# Swapping antibody residues against a DUF1318 domain-containing protein

The target is a DUF1318 domain-containing protein from Dissulfuribacter thermophilus: MFFVGMNYSAFAVDPIKEAKARMLKRIPAILELKQKGIVGENNRGFLELIRQDKRAKKLVDDENRDRRIIYAFISKQQGVSIDVVERLRAKQIRHKARPGEWLQDQTGRWYKKR

The starting antibody Fv, numbered sequentially along each chain: VH: QVQLQESGPGLVAPSQSLSITCTVSGFSLSNSVVNWVRQPPGKGLEWLGMIEKVGSTSYNSALKSRLSISKDNSKSQVFLKMNSLHTDDTARYYCARSQDFYLAYWGQGTTVTVSS VL: DIVLTQSPASLSASVGETVTITCRASGNIDDDLAWYQQKQGKSPQLLVYYASSLADGVPSRFSGSGSGTQYSLKINSLQPDDFGSYYCQHFYSPPYTFGGGTKLEIK

A model of the two together, with the target as the first chain:
């Protein structure tokens, strides 16, 4: 019986690095869904469904889980509430969005980026 | 708290149009999906349609030619219009808010009778 | 359109019994199914979503199960307050049709 000889990796799994890696992999799929008008960016820095679509919902939920990890890390690192991090990130996302993407303004209204 | 309340005409003559208003509170209509469902007396539930966050609509296939759903986000109101009424359209009409597709919040319903 | 067939259409059972209501879909709905309870003269209330998840405040004697095209709602240890009508609904693709309903009478 040789369980001690198995390759136990001693390196720590970095939850932030893992979340960023998953998010990077999802970028092409997110851009496609945004182009199709199926998902948009809300005013809290999260994806939301614009149209009801089951496969898009799974992708949205997975992406938002990873974003939440990142926002919690930034909140702790910078000593600000997670609400502040989320709203600032939403502002950055609105600024960088491509024309035609669905966004949510500070009042909760959905609009297409011009 | 989340509330939906239907208001309709009560009695309507055949061949006329039905208009029902769903007034909502406790949530943002601009960020919500609202459905319409009806129930004829003594019968089951029938899905009529929905209006999504940005105004996209879907309708019951059999009723699509007679249905129109619209909303006014500033008034927190959703509207159901049904044209060319028949006595078979007599029912209790509900609005309901989706939570991840399923209907988690319902209004109390309003009864509409289509009769001469 | 996906058709949901509920059975039985009605049933009577005694307090303390276990009952099962079924919902069969005409095509795969991939667990996109909810169960609602409607008491006489009241609005429907969500019991189960995504086939097996209990809505908040729903007693654990209710349970949903199934997959693909076959789904069930089970009520263990039936209580007097459980009488009424039960409906399944799918959310796989519009139109989001309901089953025909099951009327549960307590005796």
């Amino acid at each position: 019986m040789f369980f001690v000889g198995m390759n136990y990796s001693a390196f720590a799994v970095d939850p932030i690095k893992e979340a960023k890696a998953r998010m990077l992999k999802r970028i092409p799929a997110i851009l496609e869904l945004k182009q199709k008008g199926i998902v948009g960016e809300n005013n809290r820095g999260f994806l939301e469904l614009i149209r009801q679509d089951k496969r898009a919902k799974k992708l949205v939920d997975d992406e938002n889980r990873d974003r939440r990890i990142i926002y919690a890390f930034i909140s702790k690192q910078q000593g600000v509430s997670i609400d502040v991090v989320e709203r600032l990130r939403a502002k950055q996302i609105r600024h960088k969005a491509r024309p035609g993407e669905w966004l949510q303004d500070q009042t909760g209204r959905w609009y297409k980026k011009r | 708290q989340v509330q939906l309340q239907e208001s309709g005409p009560g009695l309507v003559a055949p061949s006329q149009s039905l208009s029902i208003t769903c007034t909502v509170s406790g949530f943002s209509l601009s960020n919500s999906v609202v459905n319409w469902v009806r129930q004829p007396p003594g019968k089951g539930l029938e899905w009529l349609g929905m209006i999504e966050k940005v105004g996209s609509t879907s309708y019951n296939s059999a009723l699509k030619s007679r249905l129109s759903i619209s909303k006014d986000n500033s008034k927190s109101q959703v509207f159901l219009k049904m044209n060319s009424l028949h006595t078979d359209d007599t029912a209790r009409y509900y609005c309901a808010r989706s939570q991840d597709f399923y209907l988690a919040y319902w209004g109390q319903g309003t009864t509409v009778t289509v009769s001469s | 359109d996906i058709v949901l067939t509920q059975s039985p259409a009605s049933l009577s059972a005694s307090v303390g019994e276990t009952v099962t209501i079924t919902c069969r879909a005409s095509g795969n709905i991939d667990d996109d199914l909810a169960w609602y309870q409607q008491k006489q003269g009241k609005s429907p209330q969500l019991l189960v979503y995504y086939a097996s998840s209990l809505a908040d405040g729903v007693p654990s004697r209710f349970s949903g199960s199934g997959s693909g095209t076959q789904y069930s709602l089970k009520i263990n240890s039936l209580q007097p307050d459980d009488f009424g009508s039960y409906y399944c609904q799918h959310f796989y693709s519009p139109p989001y049709t309901f089953g025909g309903g099951t009327k549960l009478e307590i005796k």

None of these binders has been made or tested; all structures and binding effects are predictions.

## Design 1

Light-chain Asp30→Ser removes a CDR-L1 salt bridge to target Lys54, while light-chain Tyr92→Ser replaces a CDR-L3 residue with no steady target contact. Do these swaps give better predicted affinity than the starting design, our first template?

Yes, better affinity, so this becomes the template. Both serines only graze target Lys54, but heavy-chain Phe101 gains contact with target Asp53, and light-chain Tyr96 hydrogen-bonds to target Gln52. Smaller side chains may let the loops settle closer.

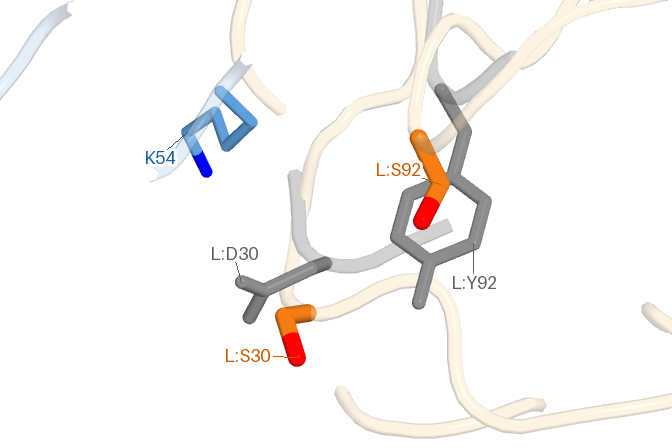
Light-chain Asp30→Ser and Tyr92→Ser beside target Lys54, with old side chains gray, new ones orange and target residues blue. Each close-up shows one of several predicted models, with close polar atoms joined by dashes; the discussion ignores those that don't recur across predictions.

## Design 2

Heavy-chain Ser30→Gly and Phe101→Tyr alter a CDR-H1 serine grazing target Gly108 and Trp110, and a CDR-H3 ring resting against target Gln52, Asp53 and Lys57. What is the expected binding outcome?

Probably much diminished binding. No reliable pose emerges. The added hydroxyl may crowd the ring's site, or glycine may loosen its loop.

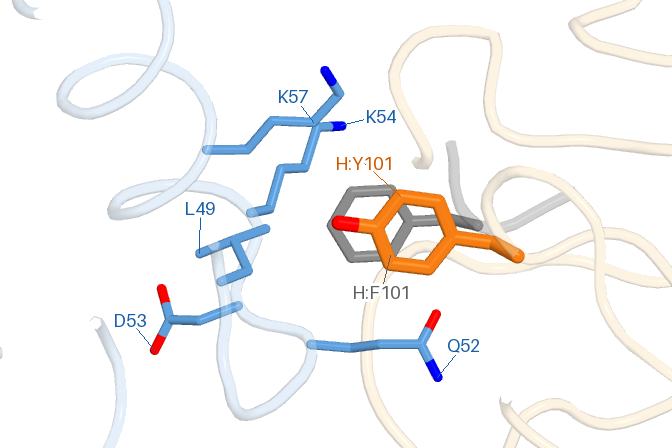
Heavy-chain Phe101→Tyr with target Leu49, Gln52, Asp53, Lys54 and Lys57.

## Design 3

The heavy chain takes Lys53→Leu and Ser56→Thr in CDR-H2, plus Ser98→Asn in CDR-H3. Lys53 forms a salt bridge with target Glu48 and hydrogen-bonds to the target's Leu49 backbone. Ser56 lies against target Arg51, and Ser98 brushes target Gln52. Are these swaps predicted to raise binding?

They are, and all three enter the template. Leu53 packs against target Trp110, while Thr56 and Asn98 keep their predecessors' contacts. Heavy-chain Ser30 gains a backbone hydrogen bond to the same tryptophan, though light-chain Tyr96 loses its bond. Covering the aromatic ring may outweigh an exposed salt bridge, but leucine's share is not isolated.

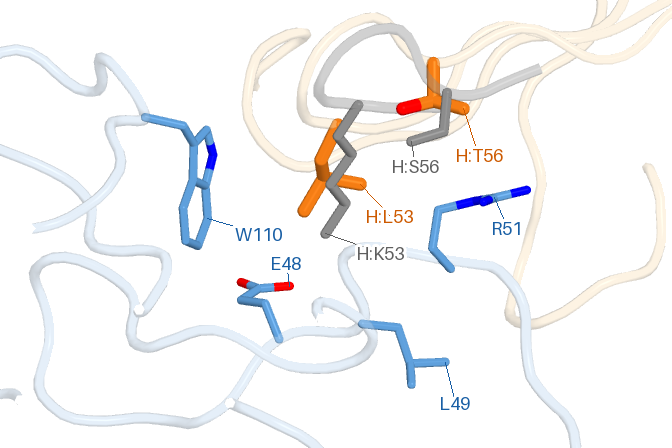
Heavy-chain Lys53→Leu and Ser56→Thr with target Glu48, Leu49, Arg51 and Trp110.

## Design 4

Heavy-chain Asn98→Ser restores the original residue at the edge of target Gln52. Light-chain Asp32→Phe removes CDR-L1's remaining salt bridge to target Lys54. Is this design predicted to bind better or worse than the template?

Better, and both swaps carry forward. Ser98 still scarcely reaches the target. Phe32 lies against target Lys54, which gains a hydrogen bond from light-chain Ser30. An aromatic face can suit both lysine's hydrocarbon stem and its positive charge, which may explain the gain.

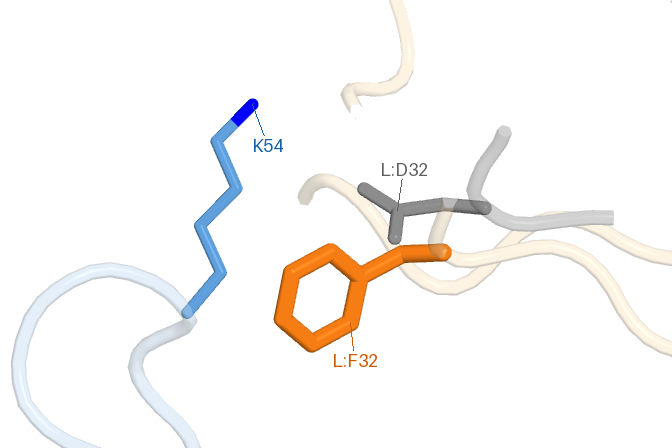
Light-chain Asp32→Phe beside target Lys54.

## Design 5

Heavy-chain Ser98→Tyr enlarges a residue that skims target Gln52, and heavy-chain Asp100→Asn neutralizes the CDR-H3 salt-bridge partner of target Lys57. Do these swaps improve predicted affinity?

No, affinity is far poorer, and the binder's placement is uncertain. The lost charge, the added bulk or both could be responsible.

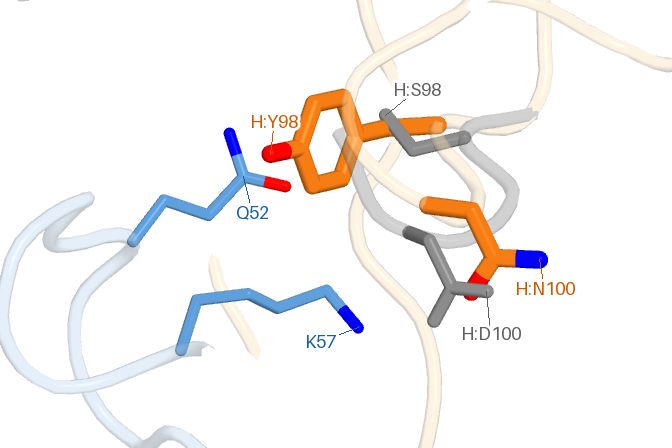
Heavy-chain Asp100→Asn and Ser98→Tyr, overlaid on the earlier pose, with target Gln52 and Lys57.

## Design 6

Heavy-chain Asn31→Ser shortens a CDR-H1 residue hydrogen-bonded to target Gln104. Heavy-chain Val54→Met lengthens one nestled against target Ile50, Trp102 and Trp110. How is binding expected to change?

It probably falls sharply. Ser31 only grazes target Gly108 and Trp110, Met54 retains just target Trp102, and heavy-chain Ser30 loses its hydrogen bonds. Methionine may fit this hydrophobic patch less snugly than compact valine, and serine may fall short of the glutamine.

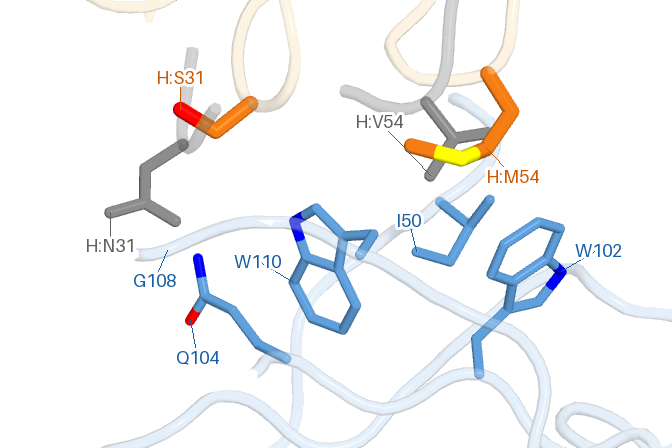
Heavy-chain Val54→Met and Asn31→Ser with target Ile50, Trp102, Gln104, Gly108 and Trp110.

## Design 7

Light-chain Phe32→Leu replaces the ring against target Lys54. Light-chain Tyr96→Phe removes a hydroxyl that, in the current template, hydrogen-bonds to target Gln52. Does this raise predicted binding?

It doesn't; it lowers it greatly. Leu32 still touches the lysine, but light-chain Ser30 and Ser92 lose their hydrogen bonds to it, and Phe96 hardly reaches the glutamine. Hydrophobic contact alone seems unable to replace this polar network.

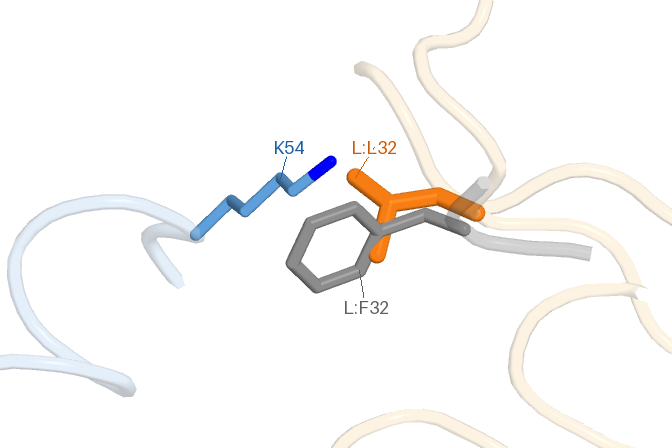
Light-chain Phe32→Leu beside target Lys54.

## Design 8

Heavy-chain Ser30→Lys replaces a residue hydrogen-bonded to the target's Gly108 backbone and Trp110. Heavy-chain Leu53→Gln puts an amide where leucine meets target Glu48 and Trp110. Would modelled binding be better or worse than the template's?

Far worse, with no dependable pose. Lysine may be too long for serine's place, and glutamine may cover the tryptophan poorly.

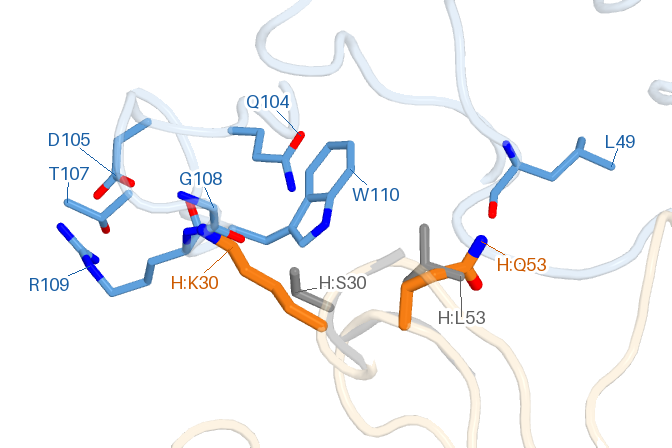
Heavy-chain Leu53→Gln and Ser30→Lys, overlaid on the earlier pose, with target residues including Leu49, Gln104, Gly108 and Trp110.

## Design 9

Heavy-chain Glu52→Asp shortens a CDR-H2 residue that forms a salt bridge with target Arg51 and hydrogen-bonds to the target's Gln52 backbone. Light-chain Asn28→Glu adds charge at the fringe of target Lys54. Does the pair offer better predicted affinity?

No, much poorer affinity, and the complex cannot be modelled with confidence. Aspartate keeps the charge but may lack the reach, although the light-chain swap could also contribute.

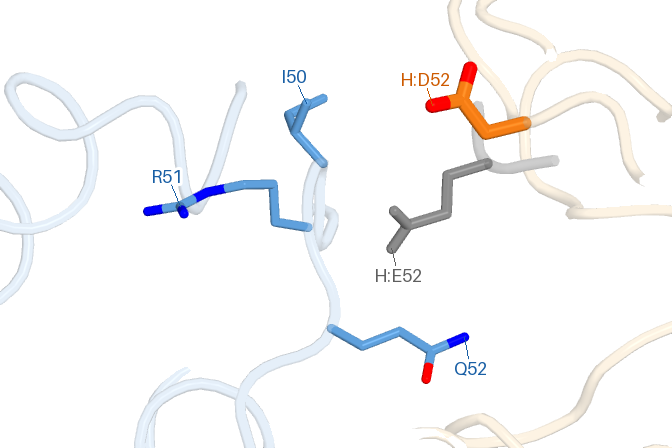
Heavy-chain Glu52→Asp with target Ile50, Arg51 and Gln52.

## Design 10

Heavy-chain Glu52→Asp again shortens the partner of target Arg51 and Gln52. With it come heavy-chain Ser98→Asp, at the margin of target Gln52, and light-chain Ser30→Phe, replacing a hydrogen-bond partner of target Lys54. What outcome is expected?

Probably far weaker binding, again without a trustworthy pose. The swap shared with design 9 casts suspicion on Asp52, though it never appears alone.

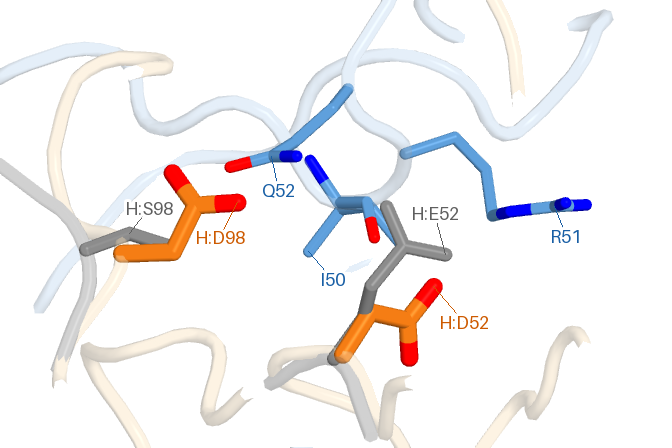
Heavy-chain Glu52→Asp and Ser98→Asp, overlaid on the earlier pose, with target Ile50, Arg51 and Gln52.

## Design 11

Heavy-chain Met50→Asn changes a CDR-H2 residue in faint contact with target Gln52, while heavy-chain Asp100→Tyr removes the salt bridge to target Lys57. Are these swaps predicted to strengthen binding?

They aren't; they weaken it severely, leaving the pose unresolved. Together with design 5, this suggests that heavy-chain position 100 needs its negative charge, although both designs carry a second swap.

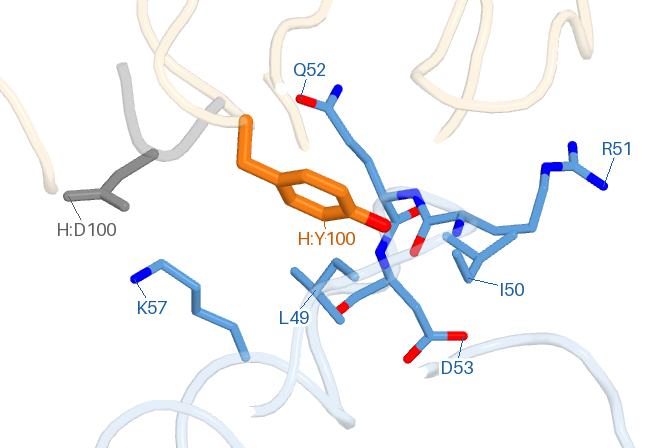
Heavy-chain Asp100→Tyr, overlaid on the earlier pose, with target Leu49 through Asp53 and Lys57.

## Design 12

Heavy-chain Phe101→His alters the ring touching target Leu49, Gln52, Asp53, Lys54 and Lys57. Light-chain Phe32→Tyr adds a hydroxyl to the ring against target Lys54. Should we expect better or worse binding?

Much worse, and the binder adopts a different pose. His101 hydrogen-bonds to target Arg68, while Tyr32 contacts target Arg68 and Ile82 and hydrogen-bonds to target Glu86. As in design 2, more polar rings may suit the original site poorly.

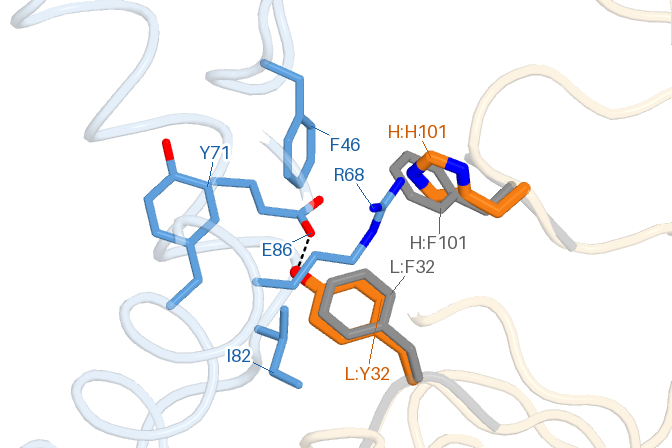
Heavy-chain Phe101→His and light-chain Phe32→Tyr, with the old binder overlaid on the new pose, near target residues including Arg68, Ile82 and Glu86.

## Design 13

Heavy-chain Ser30→Thr adds a methyl to the hydrogen-bond partner of target Gly108 and Trp110. Light-chain Phe32→Asp returns the original acid in place of the ring against target Lys54. Is predicted affinity better than the template's?

No, it is poorer. Thr30 keeps the backbone bond to the tryptophan but merely rests against the glycine. Asp32 restores its salt bridge, yet light-chain Ser92 loses its bond to the lysine. Either lost hydrogen bond may matter.

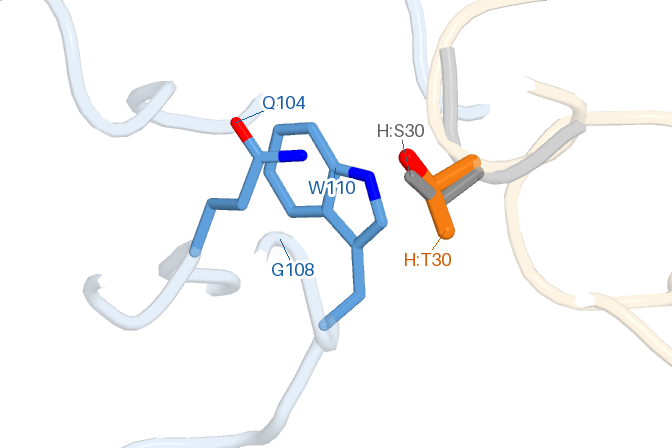
Heavy-chain Ser30→Thr with target Gln104, Gly108 and Trp110.

## Design 14

Heavy-chain Val54→Ile enlarges the residue against target Ile50, Trp102 and Trp110, while light-chain Phe32→Asp again replaces the ring beside target Lys54. What is the expected effect on binding?

It is probably diminished. Ile54 keeps valine's partners, and Asp32 forms its salt bridge, but light-chain Ser30 and Ser92 both lose their bonds to the lysine. Alongside designs 4 and 13, this suggests that phenylalanine supports those bonds better than aspartate does.

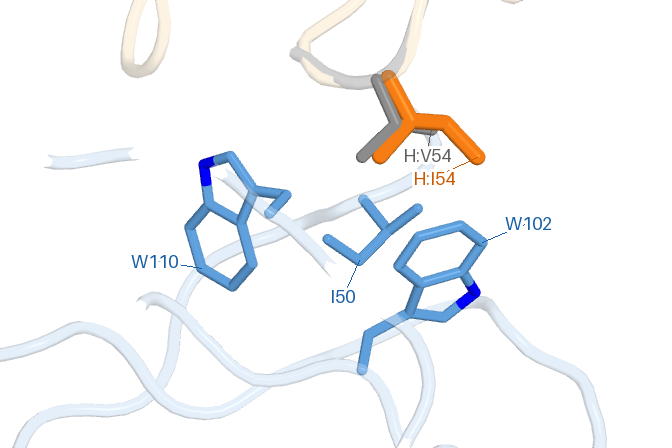
Heavy-chain Val54→Ile with target Ile50, Trp102 and Trp110.

## Design 15

Heavy-chain Val54→Ile, facing target Ile50, Trp102 and Trp110, and light-chain Phe32→Asp, facing target Lys54, are joined by heavy-chain Thr56→Ser, which trims a residue lying against target Arg51. Does this combination raise predicted binding?

It doesn't; it lowers it greatly. Ile54 and Asp32 behave as before, and Ser56 gains a hydrogen bond to the arginine. However, light-chain Tyr96 now loses its bond, as do light-chain Ser30 and Ser92. Only Thr56→Ser separates this from the milder loss in design 14, so threonine's methyl may help, though the local contacts don't show how.

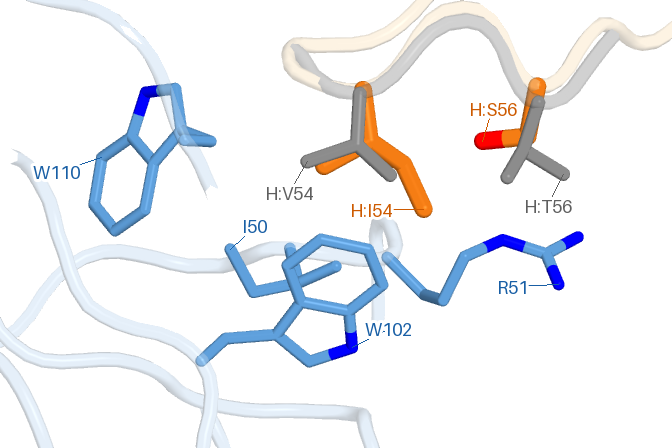
Heavy-chain Val54→Ile and Thr56→Ser with target Ile50, Arg51, Trp102 and Trp110.

## What the predictions favor

Design 4 is the best overall, with a confidently modelled interface and far better predicted binding than the start. It carries heavy-chain Lys53→Leu and Ser56→Thr, and light-chain Asp30→Ser, Asp32→Phe and Tyr92→Ser.

Its sequence: VH: QVQLQESGPGLVAPSQSLSITCTVSGFSLSNSVVNWVRQPPGKGLEWLGMIELVGTTSYNSALKSRLSISKDNSKSQVFLKMNSLHTDDTARYYCARSQDFYLAYWGQGTTVTVSS VL: DIVLTQSPASLSASVGETVTITCRASGNISDFLAWYQQKQGKSPQLLVYYASSLADGVPSRFSGSGSGTQYSLKINSLQPDDFGSYYCQHFSSPPYTFGGGTKLEIK

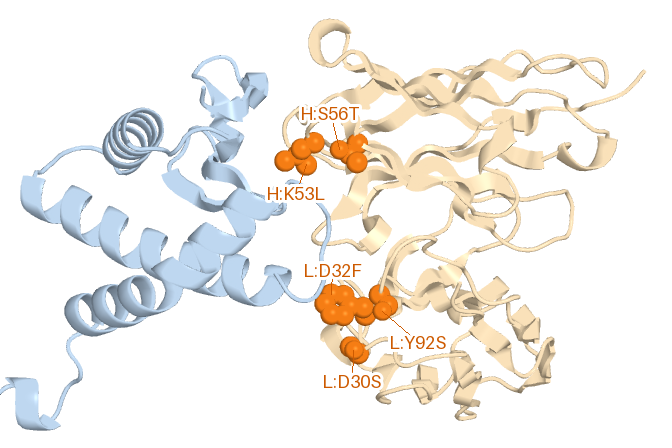
The final complex, with the target pale blue, the binder pale orange and side chains that differ from the start as orange spheres.

Because swaps came in groups, individual preferences remain inferences. Over target Ile50, Trp102 and Trp110, the predictions favor compact hydrophobic residues: heavy-chain Leu53 and Val54. Beside them, small polar heavy-chain Ser30 and Asn31 supply hydrogen bonds to target Gly108, Trp110 and Gln104.

Along the target's Ile50–Lys54 loop and Lys57, the predictions favor heavy-chain Glu52 and Thr56 at the arginine, an acidic heavy-chain Asp100 at Lys57, and a nonpolar heavy-chain Phe101 across the loop. Light-chain Tyr96 offers its hydroxyl to target Gln52. Target Lys54 appears to prefer light-chain Phe32, flanked by Ser30 and Ser92, to the original acids.

The predictions argue against shortening heavy-chain Glu52, neutralizing heavy-chain Asp100, enlarging heavy-chain Ser30 or Val54, and making either contacting phenylalanine more polar. Above all, avoid assuming that every charged target residue needs a salt bridge.